# Tuning a minibinder against Francci3_3418

How does a small helical protein grip a surface where greasy side chains lie among charged ones? It has to cover the hydrophobic groups while leaving nearby charges with water or a partner. That is the problem at this site on Francci3_3418, a sporulation-specific cell division protein from Frankia casuarinae.

Target sequence: MLRHSSTPAHVVARDLSVDYVTEEGEREAIPGTLRYDPADPFAVELILRPGEEAITWIFARALLAEGIEVPAGTGDVRIRPTRSKGQTVITVSLSSPSGHADLELAKSKVTAFLADCHGQVPAGRESNGIDWNNELHMLLRTRNT

Starting binder, 76 residues: NEEARRRRNRMLFAFAKGGLTAEEIIELFEKAIEEAEEAGDEELLEDTAELFEEVLEDMEEIEEAKEAGESLLGLR

Here is the predicted structure of the unmutated complex.
Amino acid sequence: MLRHSSTPAHVVARDLSVDYVTEEGEREAIPGTLRYDPADPFAVELILRPGEEAITWIFARALLAEGIEVPAGTGDVRIRPTRSKGQTVITVSLSSPSGHADLELAKSKVTAFLADCHGQVPAGRESNGIDWNNELHMLLRTRNT
Amino acid sequence: NEEARRRRNRMLFAFAKGGLTAEEIIELFEKAIEEAEEAGDEELLEDTAELFEEVLEDMEEIEEAKEAGESLLGLR
């Protein structure tokens, strides 16, 4: 019997240094965290701590998985592999009404994080534990608060 | 509200990946509308119908992006 076959799914997180790319092409390192909660199985969080307050971006796990291989996304979050200092990095471009940011993440960190995520909830199995009737009722209840 | 946004996105991501079909989504909303009607809860009925319209628009947008070969999974 495999030991982990009886273990409940759990939150995974990996801390990493995130490079913010300035308009001049300089890099400023920012503490960050990639986080995945199996209770929200389609999404991942990128948490950035440039100062005292954290900034959290939430986007599709599948977008990140695609973006480490080829450019992915057409909306507010776009992810692609790029070259920086002779290494392949993962560029995450973020857009909002207030501005735009390019972030560079080490590919090894992103790949390891995704392996952890897929170990908790394999690709294609995201919906297995979801009661969609309950999800709709909770959505209706929370959107009015 | 962030929780509501996460829950709506969860439904839409499942739709985009094929884990929840358009027919299933429509059936979920039609059942919720019927329940609100049976309860006589006019506010819930209006809220449910509004959300249904929003989700249908999002689903259409997802289908259009697929036809164009684009990804819409970059929702924030």
């Amino acid at each position: 019997m495999l030991r982990h076959s009886s273990t409940p799914a759990h939150v995974v997180a990996r801390d990493l240094s995130v490079d913010y790319v300035t308009e001049e092409g300089e890099r400023e390192a920012i503490p960050g965290t990639l986080r995945y909660d199996p209770a929200d199985p389609f999404a991942v969080e990128l948490i950035l701590r440039p100062g005292e307050e954290a900034i959290t971006w939430i986007f599709a796990r599948a977008l990140l998985a695609e973006g480490i291989e080829v450019p992915a996304g057409t909306g507010d979050v776009r992810i692609r592999p790029t070259r920086s200092k002779g290494q392949t990095v993962i560029t995450v471009s973020l857009s909002s009404p207030s501005g735009h940011a390019d972030l560079e993440l080490a590919k090894s960190k992103v790949t390891a994080f995704l392996a952890d995520c897929h170990g908790q909830v394999p690709a294609g199995r995201e919906s297995n534990g979801i009661d969609w009737n309950n999800e709709l009722h909770m959505l209706l209840r929370t959107r009015n608060t | 509200n962030e929780e509501a946004r996460r829950r709506r996105n969860r439904m839409l991501f499942a739709f985009a990946k094929g884990g929840l079909t358009a027919e299933e989504i429509i059936e979920l909303f039609e059942k919720a509308i019927e329940e609100a009607e049976e309860a006589g809860d006019e506010e819930l009925l209006e809220d449910t119908a509004e959300l249904f319209e929003e989700v249908l628009e999002d689903m259409e947008e997802i289908e259009e992006a697929k036809e164009a070969g684009e990804s819409l999974l970059g929702l924030r």

All structures and outcomes here are computed, and none has been tested experimentally. Each variant is built on the current lead, initially the starting binder, and compared with it.

## L20F, F29W, L75D

Is this variant better, worse or the same at binding?

Prediction: Far worse. In the lead, binder Leu20 rests against target Trp132, and binder Phe29 against target Leu136. Larger rings may crowd that helix, but the variant has no reliable pose to show which mutation matters.

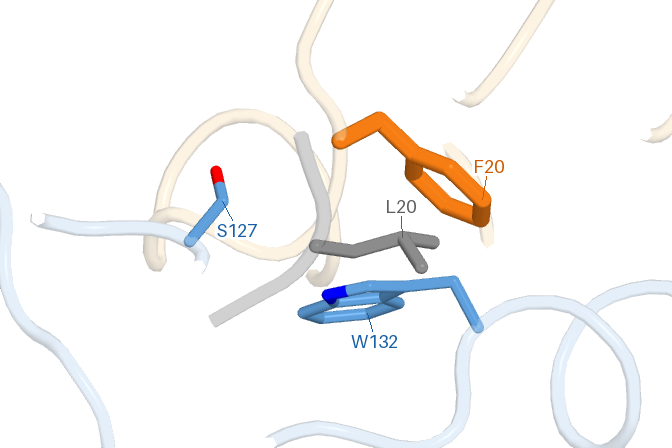
L20F near target Ser127 and Trp132, old binder overlaid on the new pose, with the old side chain gray, the new orange and the target blue. Only one of the repeated predictions is pictured each time, with dashes for its possible hydrogen bonds; some don't hold up in repeat predictions, and the text doesn't count them.

## F13L, S71N, R76P

Should these mutations go into affinity maturation?

Prediction: No; they seem to undermine binding. On the binder's first helix, Leu13 keeps target Phe42 but loses Ala60. The terminal proline gives up a salt bridge to target Asp76, and binder Arg6 loses its bridges too. A new hydrogen bond from binder Asn71 to the target backbone apparently cannot compensate.

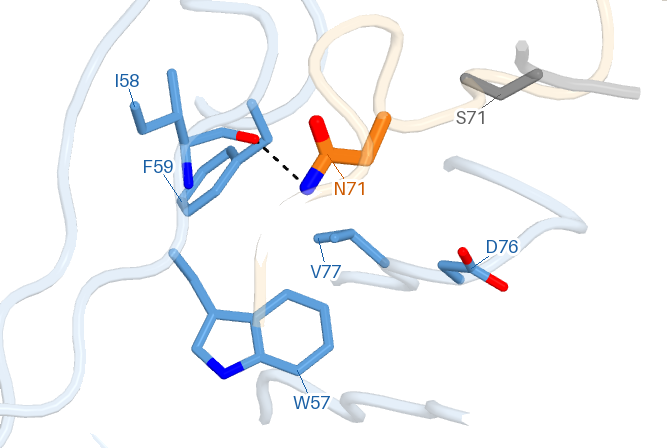
S71N near target Ile58, Phe59 and Val77, old binder overlaid on the new pose.

## L51I, F52M, E70S

How do these mutations affect affinity?

Prediction: No discernible effect, so the lead stays. On the binder's third helix, Ile51 loses target Leu139 but still meets Leu140 and Arg143, which may suffice. Binder position 52 has no lasting contact either way, and Ser70 preserves the contact with target Thr74.

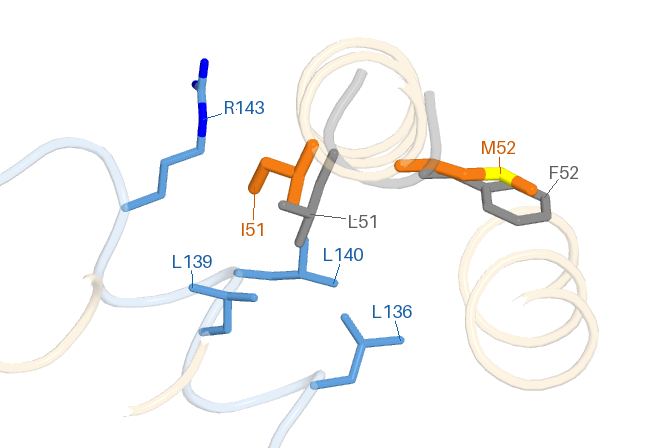
L51I and F52M near target Leu139, Leu140 and Arg143.

## F13I, A32L, E70N

Does this variant retain less affinity than the current lead?

Prediction: Yes, far less. Branched isoleucine may fit poorly where binder Phe13 covers target Phe42 and Ala60, or binder Leu32 may crowd target Leu136. Without a dependable pose, both ideas remain guesses.

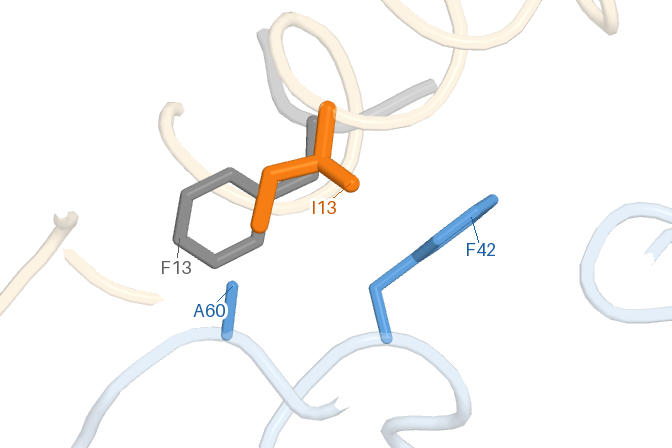
F13I beside target Phe42 and Ala60.

## R10M, F13L, G74E

Does this variant bind better, worse or the same?

Prediction: Worse. Binder Arg10 lies along target Ile130 and Trp132 while pairing with Asp40 and Glu135. Methionine keeps the packing but cannot form those salt bridges. Binder Glu74 also brings a like charge near target Asp76. Since binder Leu13 keeps its neighbors here, charge is a plausible cause.

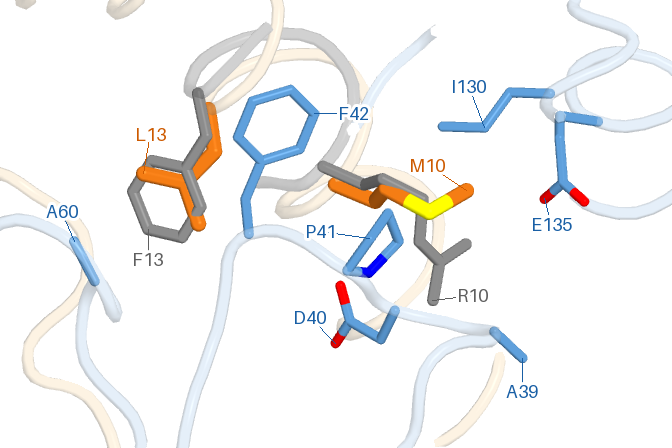
R10M and F13L near target Asp40, Phe42 and Glu135.

## R10M, G74T, R76P

Are these mutations worth carrying forward?

Prediction: Probably not; they seem to weaken binding. Binder Met10 again forfeits the bridges to target Asp40 and Glu135, while binder Pro76 lets go of target Trp57 and Asp76. Packing between binder Thr74 and target Leu63 may be too small a return.

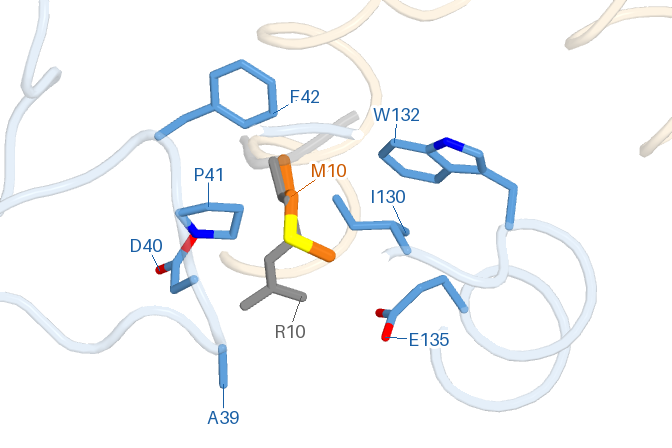
R10M among target Asp40, Ile130, Trp132 and Glu135.

## A4W, R8K, A14L

What do these mutations do to affinity?

Prediction: Affinity drops sharply. Both alanines face the target from the binder's first helix, Ala4 against target Arg143 and Ala14 against target Phe42 and Trp132. Bulkier replacements may not fit, though no trustworthy pose emerges to confirm it.

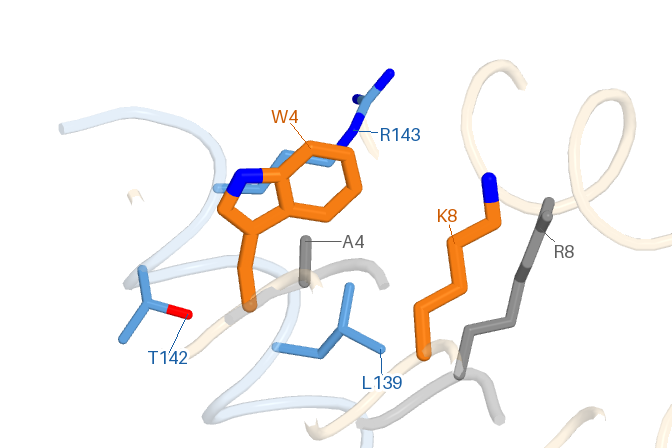
A4W and R8K near target Leu139, Thr142 and Arg143.

## K17F, G19Q, S71K

Does this variant hold less affinity than the current lead?

Prediction: No, it holds more and becomes the lead. Where binder Gly19 only grazes target Ser127, glutamine reaches Phe42 and hydrogen-bonds to the target loop at Glu126 and Ser127. Binder Phe17 meets target Phe42 and Ala62 as lysine did, but a ring plausibly suits those nonpolar neighbors better. Binder Lys71 finds no steady partner in this model.

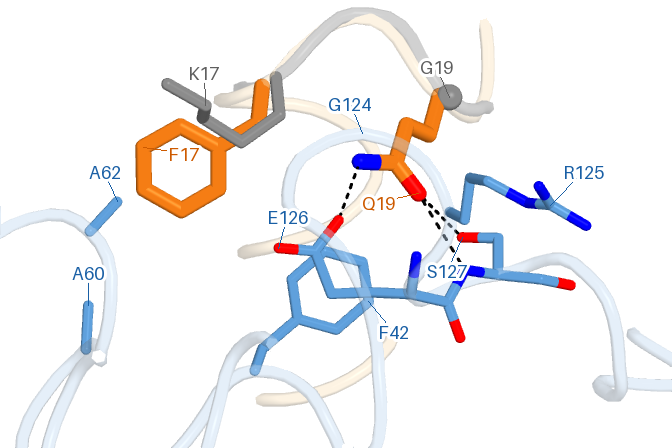
G19Q and K17F near target Phe42, Ala62, Glu126 and Ser127.

## F13M, Q19G, D47E

Is binding better, worse or the same?

Prediction: About the same, so the lead stands. Binder Gly19 keeps only a backbone hydrogen bond to target Ser127. Binder Met13 adds contacts with target Ala43 and Phe59, perhaps offsetting that loss, while binder Glu47 maintains the hydrogen bond to target Asn144.

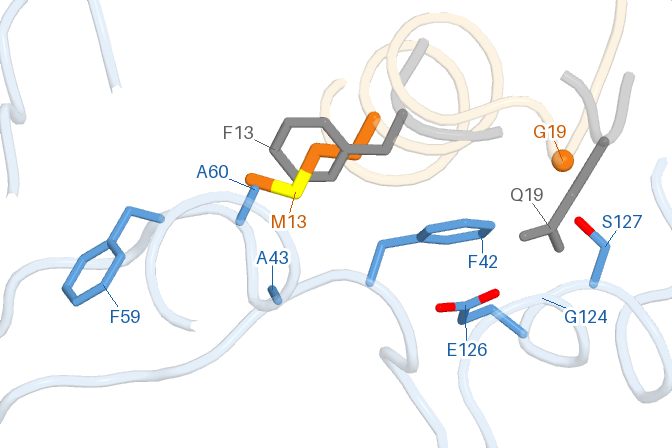
Q19G and F13M near target Phe42, Phe59 and Ser127.

## N1T, R7I, A14F

Do these mutations belong in affinity maturation?

Prediction: No; they seem to undermine binding severely. Binder Ile7 still touches target Met138 and Leu139 but loses the salt bridge to Glu135. Binder Phe14 reaches more of the patch around target Phe42 and Trp132, yet its bulk may disturb how the first helix sits.

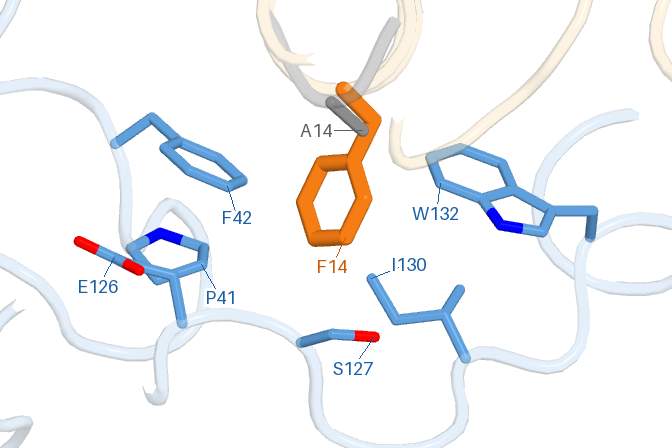
A14F among target Pro41, Phe42, Ile130 and Trp132.

## N1S, D47E, G74Y

What is the effect on affinity?

Prediction: Affinity increases, and this variant takes the lead. Binder Ser1 keeps the hydrogen bond to the backbone of target Thr142, and binder Glu47 the one to target Asn144. Binder Tyr74 makes no lasting contact. Apart from binder Arg6 settling against target Ile58, the contacts offer little explanation.

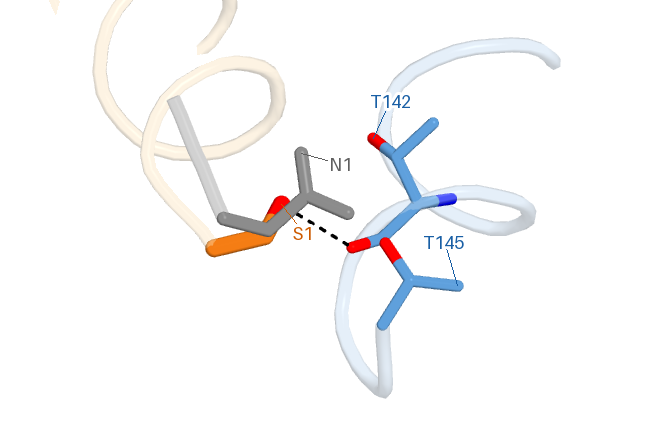
N1S beside target Thr142 and Thr145.

## Q19G, L73Y, L75A

Does this variant retain less affinity than the current lead?

Prediction: Yes, it retains less. Removing the side chain of binder Gln19 strips away most of its hold on the target loop. That plausibly outweighs gains in the binder's tail, where Tyr73 hydrogen-bonds to target Glu66 and Ala75 meets target Phe59 and Val77.

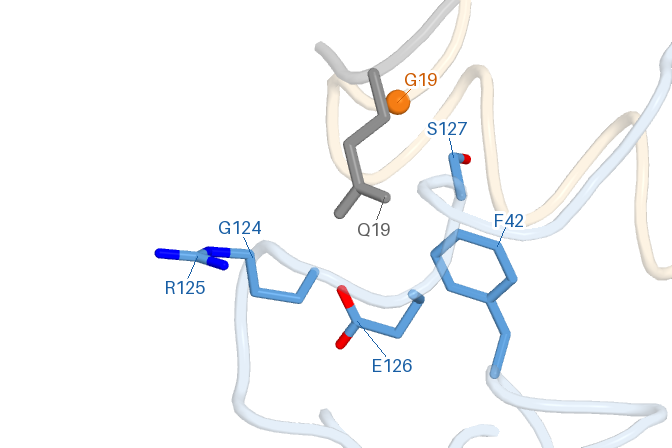
Q19G near target Phe42, Glu126 and Ser127.

## R7N, F17M, T48L

Is this a better, worse or equivalent binder?

Prediction: Far worse. Binder Asn7 trades the salt bridge with target Glu135 for a hydrogen bond to target Thr142, and binder Ser1 loses its hold. Binder Met17 and Leu48 keep the same partners as before, making the missing charge a likely contributor.

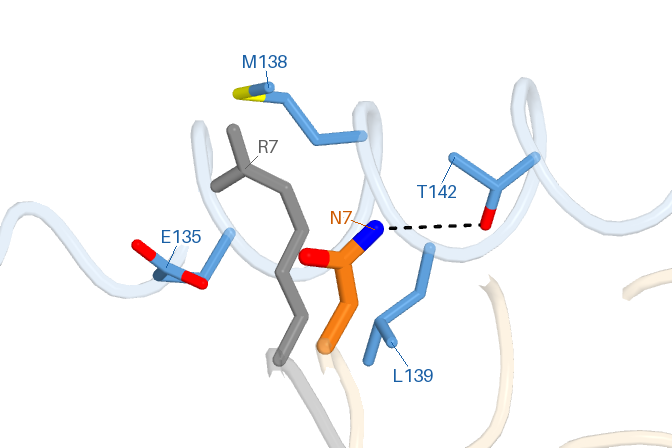
R7N near target Glu135, Leu139 and Thr142.

## F13W, T21S, E64R

Should these mutations be carried forward?

Prediction: Yes; they seem to boost binding slightly, giving a new lead. Binder Trp13 still covers target Phe42 and Ala60, and its wider ring reaches Ala43 and Phe59. This is the likeliest source of the gain, since binder positions 21 and 64 make no steady contact before or after.

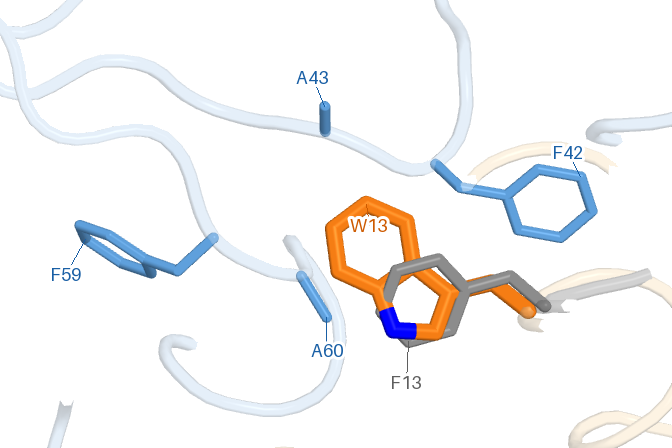
F13W against target Phe42, Ala43, Phe59 and Ala60.

## W13L, Q19I, K71T

How does affinity respond?

Prediction: It falls steeply. Binder Leu13 merely brushes target Ala43, and binder Ile19 keeps target Phe42 but loses the loop hydrogen bonds. Binder Thr71 swaps the lead's salt bridge with target Glu66 for hydrogen bonding to Asp76. Binder Arg6 also loses its bridges, so several losses probably add up.

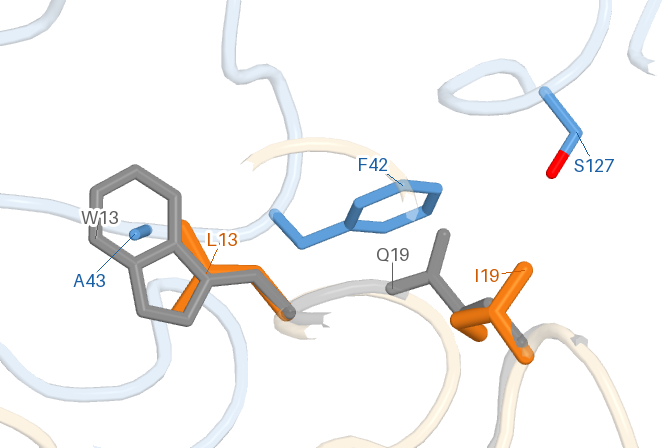
Q19I and W13L near target Phe42, Ala43 and Ser127, old binder overlaid on the new pose.

## R6Y, T48V, R76D

Does this variant keep less affinity than the current lead?

Prediction: Yes, it keeps less. Binder Tyr6 still touches target Ile58 but cannot form arginine's salt bridges to Asp40 and Glu45. Binder Val48 stays against target Leu140. New hydrogen bonds from binder Asp76 to the backbone of target Asp76 and Val77 apparently fall short of compensating.

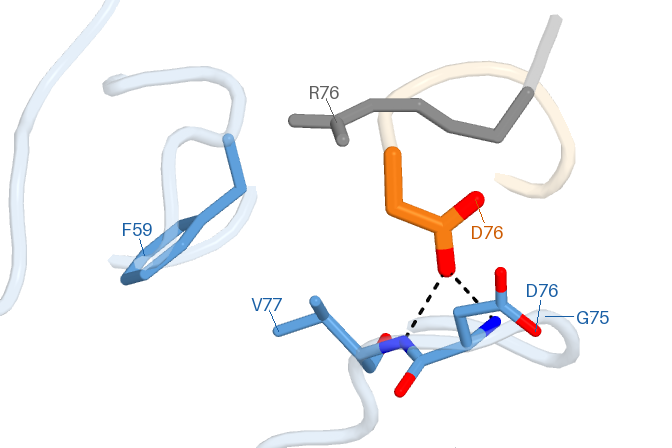
R76D near target Gly75, Asp76 and Val77, old binder overlaid on the new pose.

## The final design

The best design overall is the F13W, T21S, E64R variant, which inherits K17F, G19Q, S71K, N1S, D47E and G74Y. It is predicted to bind far better than the start, with a confidently modelled interface.

Final sequence: SEEARRRRNRMLWAFAFGQLSAEEIIELFEKAIEEAEEAGDEELLEETAELFEEVLEDMEEIERAKEAGEKLLYLR

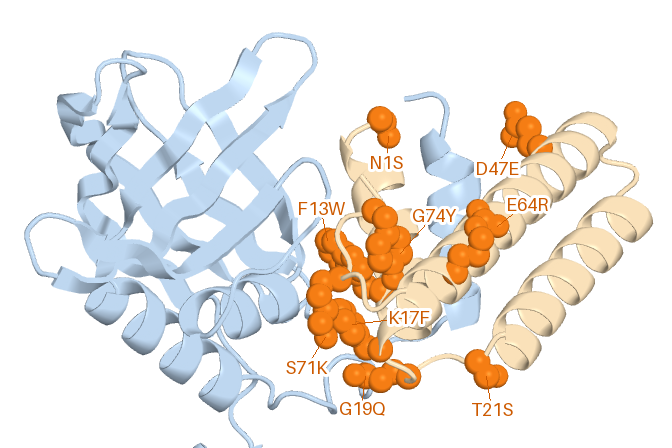
The final complex, target pale blue and binder pale orange, with side chains that differ from the start as orange spheres.

## What this target wants

Because mutations come in groups, preferences at single positions are inferences. The predictions favor arginine at binder positions 6, 7 and 10, where it both packs against the surface and pairs with the target acids Asp40, Glu45 and Glu135.

Around target Phe42, they favor a broad hydrophobic side chain at binder position 13, with tryptophan slightly ahead of phenylalanine, plus phenylalanine at 17 and a small alanine at 14. Glutamine at binder position 19 supplies hydrogen bonds to the neighboring target loop. Binder Met11, Leu20, Leu28, Phe29, Leu44 and Leu51 provide nonpolar cover for the target helix bearing Trp132, Leu136 and Leu140.

The predictions disfavor variants that neutralize those arginines, enlarge binder Ala14, or put leucine or isoleucine at position 13. Extra contacts from the binder's tail do not appear to make up for losses along its first helix and the loop that follows.